The target was a GRAM domain-containing protein from Tumebacillus.

Target sequence: MEDVLTSAGEQTLWSGLANRTQNAFRAVSGTLYLTNRKLSFVVHPFDSNVWGQNWSAELHEIKAVDLHPIDLKDLFGGGLRKRLRVEMVDGSVELFVVNHLERVIALLRQQIC

Starting minibinder sequence: SEEELFRLFLRFFVEEAERRRVDVGDPAILANVRNLFRNVVLVEPPPENDEEVAREAAEIAVRGIREYLRERRRAQ

In silico complex, binder last:
């Protein structure tokens, strides 16, 4: 039985609820998808995320993934939880609150190495 | 449901704030309590222990607010 694919040869490896930090005062709710080609964040339309945007990165655009520690400067932006830190090869950084953070980090590291 | 879990969270949030003597009556905190809940709790069906999840989330939120308020008072 074939997994659901978004494009030919693309296979979803994991997905889960996530909050993507927008700034120190806001995070947007959505679903994070990891495939064999990319990491994608899809904003939930019914969560009143008026200014929320989808985000994606091809795996080769990701330099590293790490645990970002609790950061009270981001109190309303997700900083009460340890977050997934995605460092891009261009130097930009994305932060996501996810469940099973250590597992997600391990899965991502397997795909970007 | 998320709304039922949020109601449990609110109950435990108030209880924990009273227990820790944390003043959560600040308008900025009250205006954002649902966002705090959402950022601490990512509900994926089905949680078996709604009370345990809600209580843990409330403890995390109150602890964070306590430290936030301490930093704000120091800056004044």
């Amino acid at each position: 039985m074939e997994d659901v694919l978004t494009s030919a040869g693309e296979q979803t490896l994991w997905s889960g609820l996530a909050n993507r930090t927008q700034n120190a005062f806001r995070a947007v709710s959505g679903t994070l998808y990891l495939t064999n080609r990319k990491l994608s964040f899809v904003v939930h339309p019914f969560d009143s995320n008026v200014w929320g945007q989808n985000w994606s990165a091809e795996l080769h655009e990701i330099k590293a993934v790490d645990l970002h520690p609790i950061d009270l400067k981001d109190l309303f932006g997700g900083g009460l939880r340890k977050r997934l830190r995605v460092e891009m090869v261009d130097g930009s950084v994305e932060l996501f609150v996810v469940n099973h953070l250590e597992r997600v980090i391990a899965l991502l590291r397997q795909q970007i190495c | 449901s998320e709304e039922e879990l949020f109601r449990l969270f609110l109950r435990f949030f108030v209880e924990e704030a009273e227990r820790r003597r944390v003043d959560v009556g600040d308008p900025a905190i009250l205006a954002n309590v649902r966002n705090l809940f959402r950022n601490v709790v990512l509900v994926e069906p089905p949680p078996e222990n709604d009370e345990e999840v809600a209580r843990e989330a409330a403890e995390i939120a109150v602890r964070g607010i306590r430290e936030y308020l301490r930093e704000r008072r120091r800056a004044q």

Every structure and every change in binding described here was computed, not measured.

V43G, applied to the starting binder, yielded a design with about the same predicted affinity. V43 lay in a binder loop and only grazed target L17, as did the glycine. Neighboring binder residue E44 lost its packing against L17 and its hydrogen bond to that residue's backbone, at no apparent net cost. The starting sequence remained the working design.

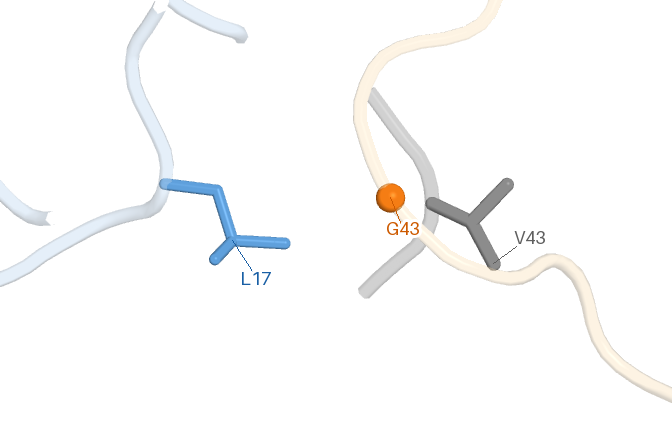
V43G beside target L17, with the old side chain in gray, the new residue in orange and the target in blue. Each close-up shows one of several predicted models, with close polar atoms joined by dashes; the text counts only contacts that most of the models share.

Variant G64V behaved in the model as a compromised binder. G64, in binder helix 3, lay just within reach of target L72, L75 and L80, and with valine there the complex could not be modelled reliably. A branched side chain may have needed more room than these leucines left. The glycine was retained.

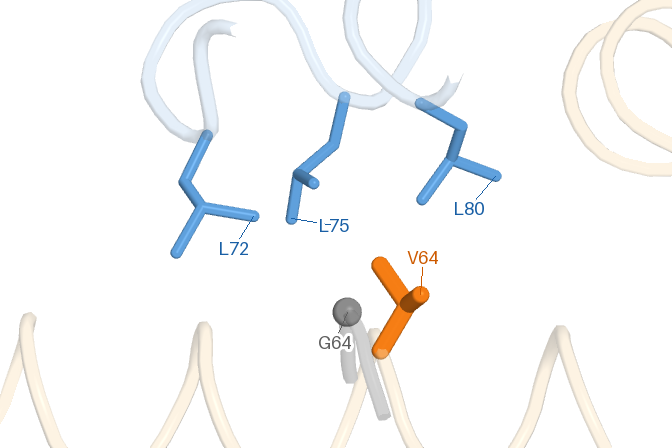
G64V with target L72, L75 and L80.

The substitution Y68W was predicted to enhance affinity. In binder helix 3, the tyrosine had rested against target L75, whereas tryptophan reached both L75 and F76. Its larger ring system probably covered more of this hydrophobic target loop. Y68W became part of the working design.

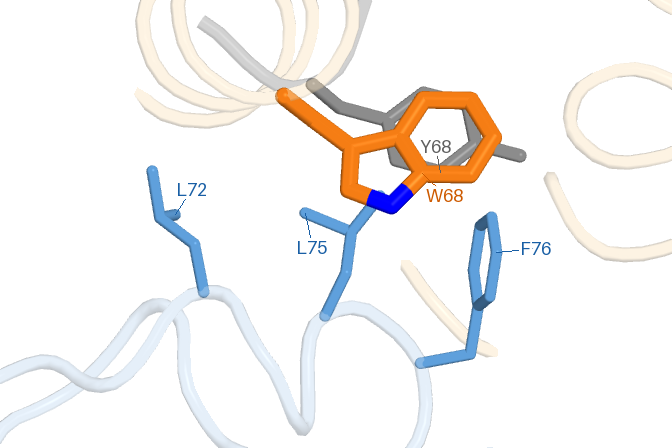
Y68W with target L72, L75 and F76.

Tried again, now alongside W68, V43G was computed to make binding stronger and was carried forward. Valine and glycine again made only marginal contact with target L17, so the contacts did not explain the gain. Glycine may have let the binder loop adopt a more suitable conformation, though any such benefit depended on the rest of the sequence, since the same substitution had been neutral before.

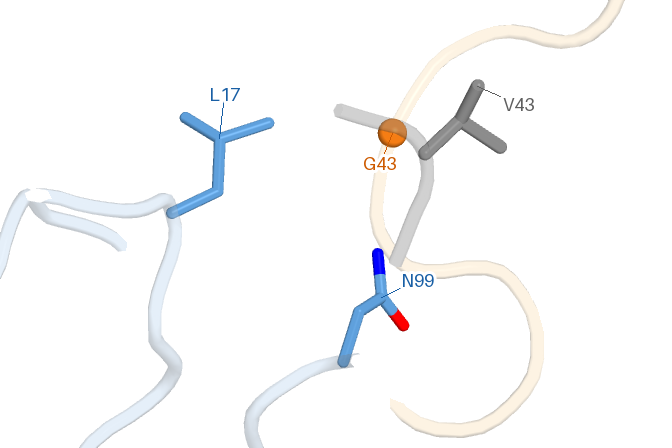
V43G with target L17 and N99.

L42Q was evaluated next, and the prediction was strongly unfavorable. In the binder loop, L42 had nestled among target L17, A18, V97, V98 and N99, with a backbone hydrogen bond to N99. The glutamine variant gave no dependable bound structure. A polar amide was probably a poor occupant of this largely nonpolar site, and leucine stayed.

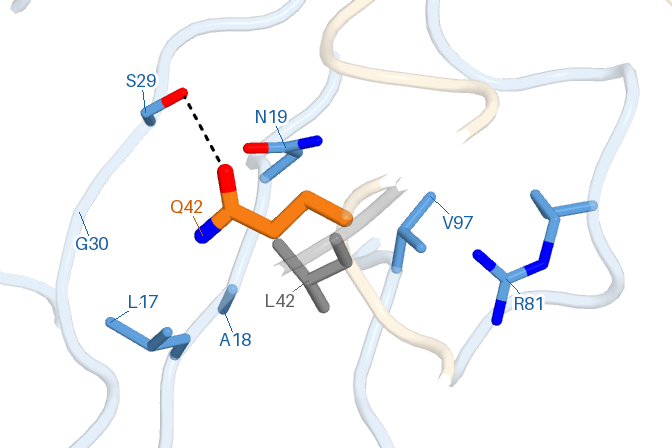
L42Q amid target residues including L17, A18, N19 and V97.

N32T, applied to the working design, yielded a much looser predicted binder and was dropped. N32, in binder helix 2, had lain against target F76, and with threonine the binder's placement became uncertain. Threonine branches close to the backbone, which may have disturbed the helix or its fit against the aromatic ring.

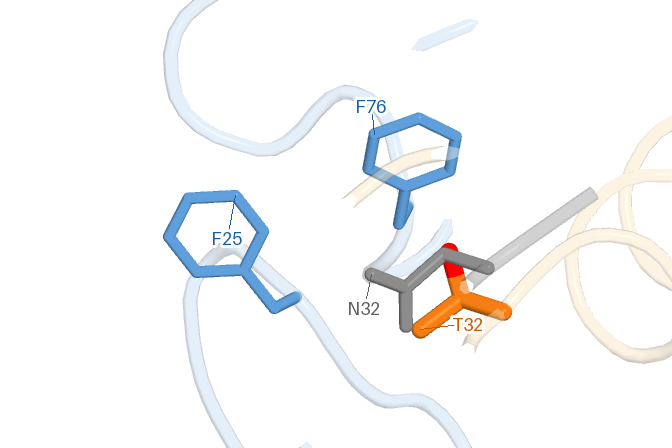
N32T with target F25 and F76.

Variant G64A was modelled as a severely compromised binder. Where glycine had only brushed target L72, L75 and L80, alanine pressed against L80, and binder I60 gained contact with L80 as well. Added contact was therefore no guarantee of improvement. Together with G64V, this step suggested that helix 3 sat best against the target with no side chain at position 64, and glycine was kept.

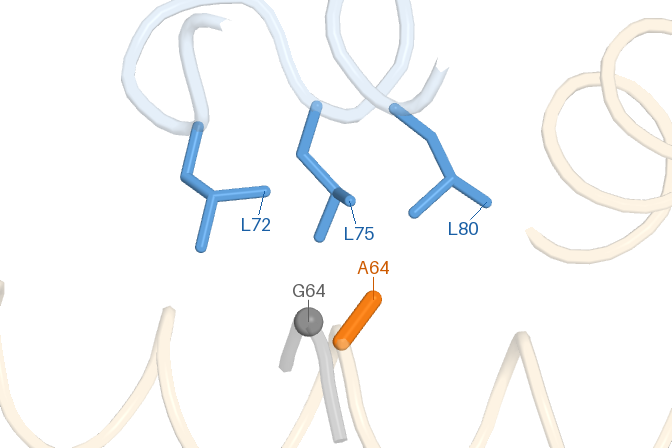
G64A with target L72, L75 and L80.

For G43K, the prediction was a large reduction in affinity. The lysine kept the binder loop's faint contact with target L17 and added an equally faint one with N99. These offered little in exchange for what was probably a loss of backbone freedom, and the substitution was discarded.

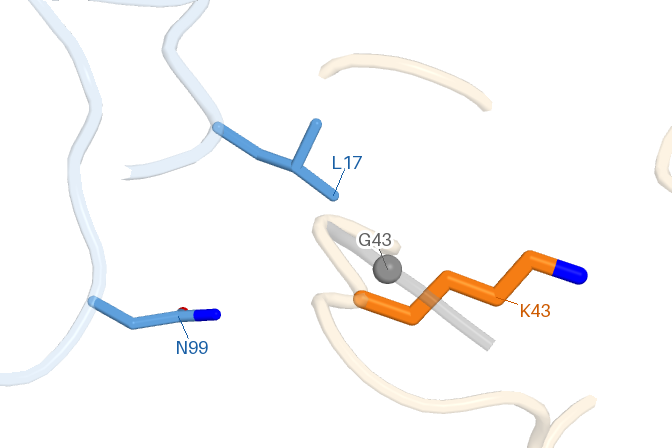
G43K with target L17 and N99.

All told, the V40S variant was expected to bind the target more weakly. In the working design, V40 of helix 2 leaned on target L80. Serine gave up that contact and showed a backbone hydrogen bond to target R81 instead. The loss of nonpolar bulk beside L80 probably mattered more than this bond, and serine was not adopted.

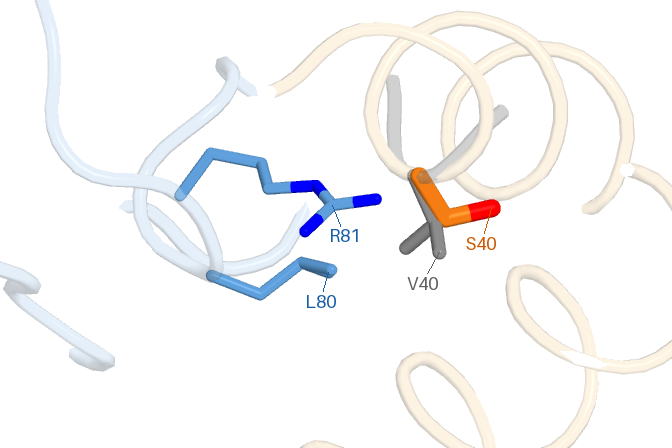
V40S with target L80 and R81.

G43L was assessed for its effect on binding, and the computed result was unfavorable. Like glycine, leucine scarcely reached target L17, although binder E44 regained its packing against L17 and its hydrogen bond to that residue's backbone. Restoring them was not enough. The outcome again suggested that this version of the loop benefited from glycine, which stayed in place.

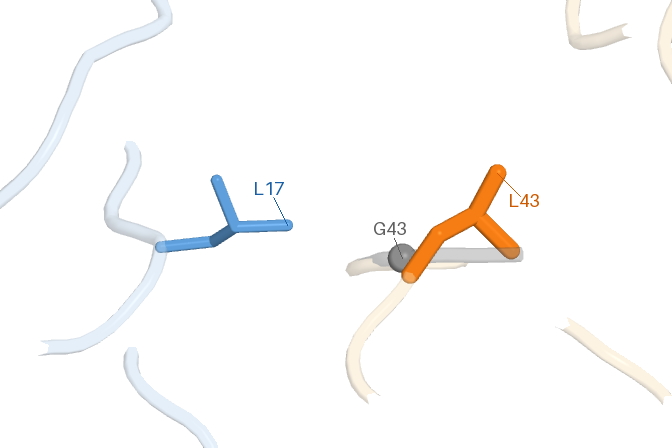
G43L with target L17.

L42W yielded a far looser binder in the prediction. Leucine had fitted against target L17, A18 and the stretch from V97 to N99, but the tryptophan variant could not be placed with confidence. Since a polar replacement and a bulky aromatic one had both fared badly, the site appeared to select for size and shape as well as hydrophobicity. The working design kept L42.

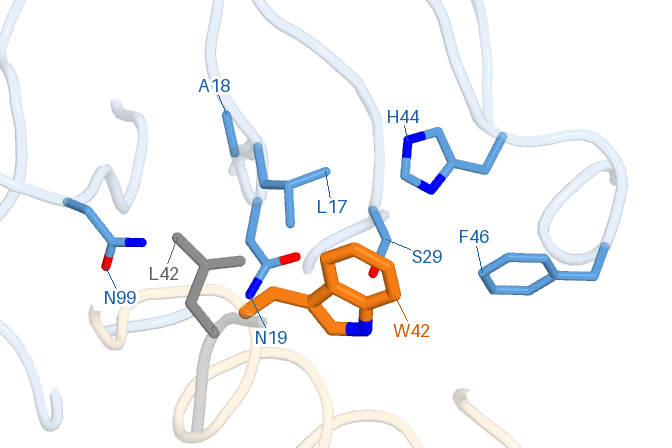
L42W amid target residues including L17, A18, N19 and N99.

Variant I60V behaved in the model as a binder equivalent to the working design. At this position in binder helix 3, both isoleucine and valine merely skimmed target L80. Removing a single carbon preserved the branched, nonpolar character of a peripheral residue, which probably accounted for the tolerance. The working design was unchanged.

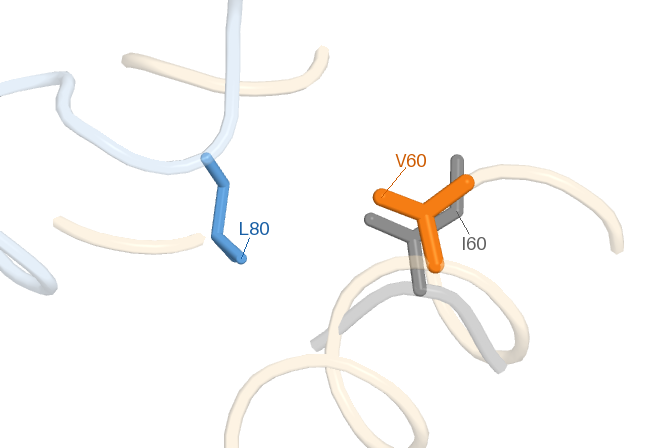
I60V with target L80.

The substitution V40I was predicted to enhance affinity greatly, and it entered the working design. Valine had rested on target L80, whereas isoleucine showed a backbone hydrogen bond to target R81 in place of that contact. Serine had made the same exchange with the opposite outcome, so the bond alone could not explain the gain. The larger nonpolar side chain may have helped to seat binder helix 2, but the contacts did not establish this.

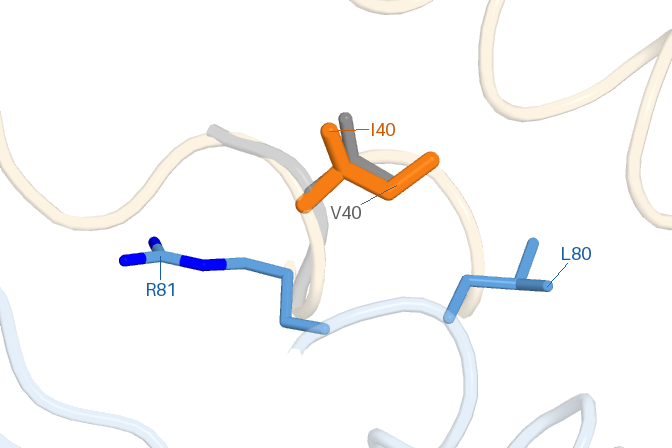
V40I with target L80 and R81.

Overall, the I60E variant was computed to bind much more weakly and was set aside. Glutamate lay against target L80, which the binder's isoleucine had hardly reached. This probably put a charged group in nonpolar surroundings, where shedding water is costly. The earlier tolerance of valine agreed with that reading. A new contact between binder E67 and target L72 did not compensate.

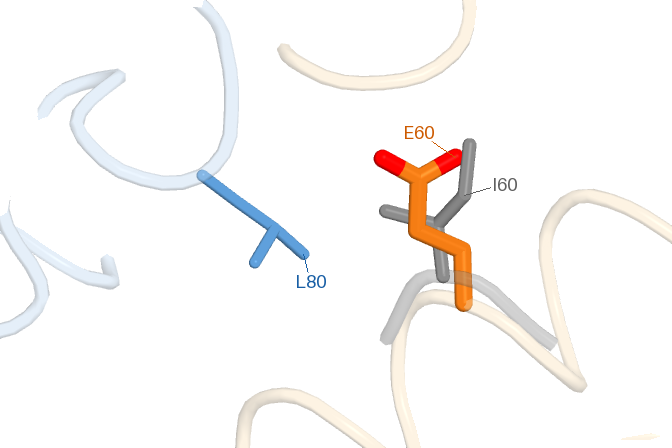
I60E with target L80.

N49S was evaluated, and its predicted effect was highly unfavorable. Neither residue at this position in binder helix 3 made a lasting contact with the target, so the interface offered no explanation. Asparagine may have supported the binder's local structure in a way that serine did not, and it was retained.

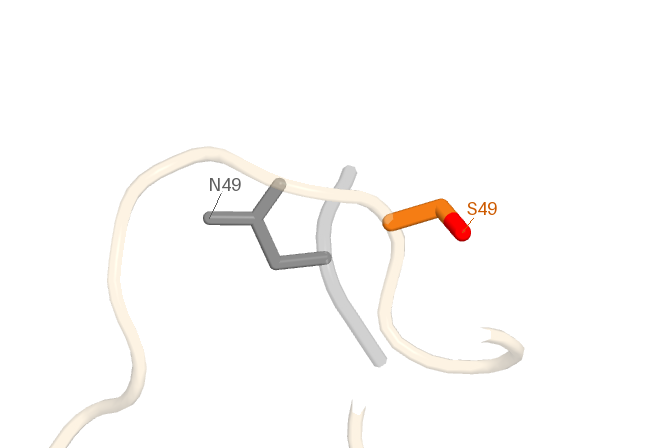
N49S, with no target residue near enough to be drawn.

N32M, introduced into the working design, yielded much looser predicted binding. Methionine still lay against target F76, as asparagine had, but binder E71 lost its contact with target L72. The longer side chain may have shifted the way the helices met the target loop. As with threonine, the result suggested a particular fit for asparagine in helix 2, and N32 stayed.

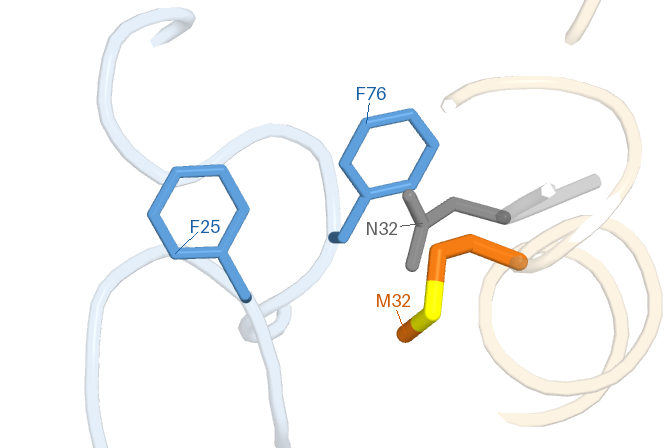
N32M with target F25 and F76.

Variant V24I was modelled as a binder on a par with the working design. The position lay in a binder loop, and neither side chain engaged the target consistently. A conservative change away from the interface apparently mattered little, and it was not carried forward.

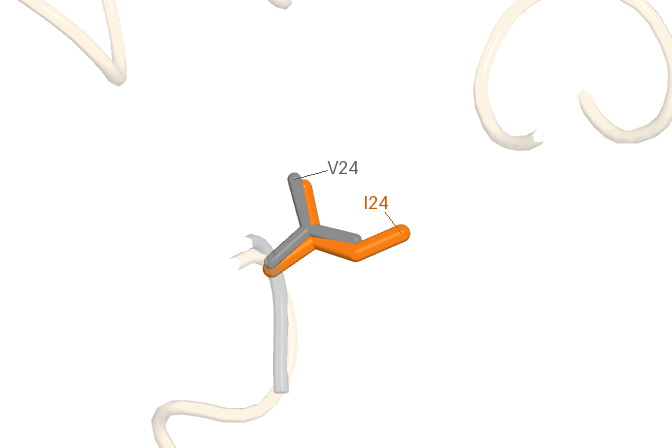
V24I, with no target residue close enough to show.

For A17G, the prediction was reduced affinity. Neither alanine nor glycine at this site in binder helix 1 held any persistent contact with the target. Glycine generally destabilizes helices relative to alanine, so the cost may have come through the binder's own fold. Alanine was kept.

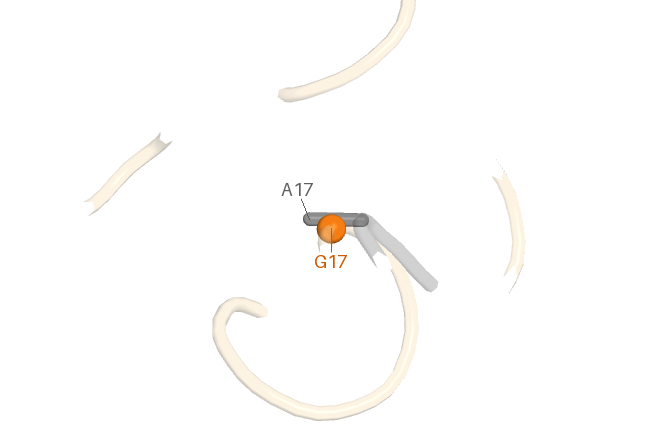
A17G, with no target residue within drawing range.

All told, the P46E variant was expected to bind the target about as strongly as the working design. This binder loop position had no stable target contact before or after the substitution. It appeared to tolerate both the loss of proline's rigidity and the added charge, and the working design stood as it was.

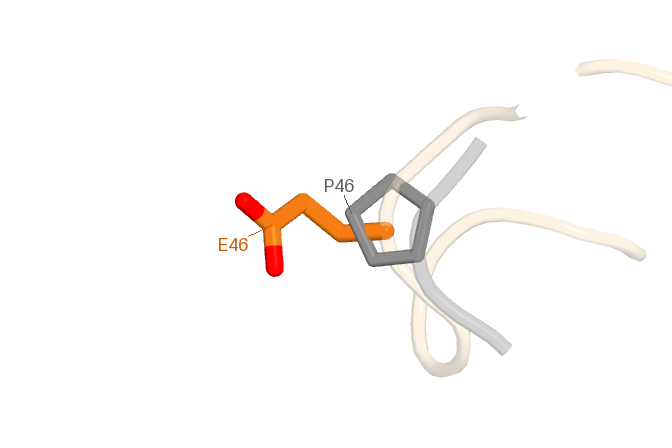
P46E, with no target residue near enough to appear.

The best design overall combined V40I, V43G and Y68W. It was predicted to bind far better than the starting design, and its interface was modelled with confidence.

Final sequence: SEEELFRLFLRFFVEEAERRRVDVGDPAILANVRNLFRNIVLGEPPPENDEEVAREAAEIAVRGIREWLRERRRAQ

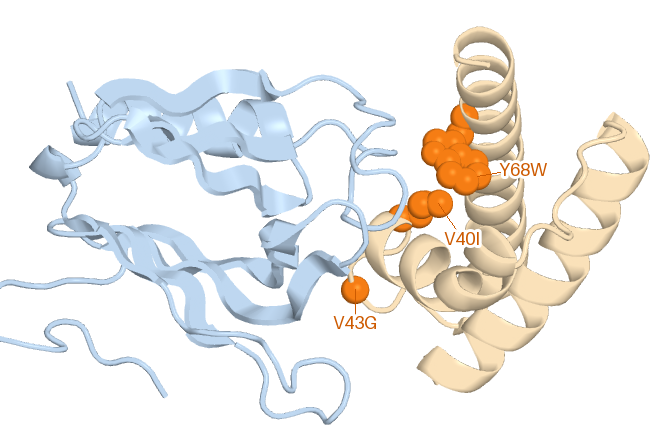
The final complex, with the target in pale blue, the binder in pale orange and the side chains that differ from the start as orange spheres.

The predictions favored a binder that engaged two largely hydrophobic regions of the target. At the first, binder L42 sat among target L17, A18, V97, V98 and N99 and made a backbone hydrogen bond to N99. At the second, the target loop from L72 to L80 met binder helices 2 and 3. There binder N32 lay against F76, L36 against L75, F76 and L80, W68 against L75, and E71 against L72. The contact between binder W68 and target F76 did not persist in the final model. Binder N39 hydrogen-bonded to target N19 and the backbone of F76, while the backbones of binder R38 and I40 bonded to target N19 and R81, respectively. Positions 36, 38, 39 and 71 were never varied, so their roles rested on modelled contacts alone.

Among the binder residues tried, the predictions favored leucine at 42, isoleucine at 40, tryptophan at 68, asparagine at 32 and a branched nonpolar side chain at 60. They also favored glycine at 64 and, once W68 was present, at 43. They disfavored the polar or charged replacements at 40, 42 and 60, an oversized ring at 42, and even a methyl group at 64. Away from the interface, they favored keeping A17 and N49, possibly to preserve the fold that presented the binding residues to the target.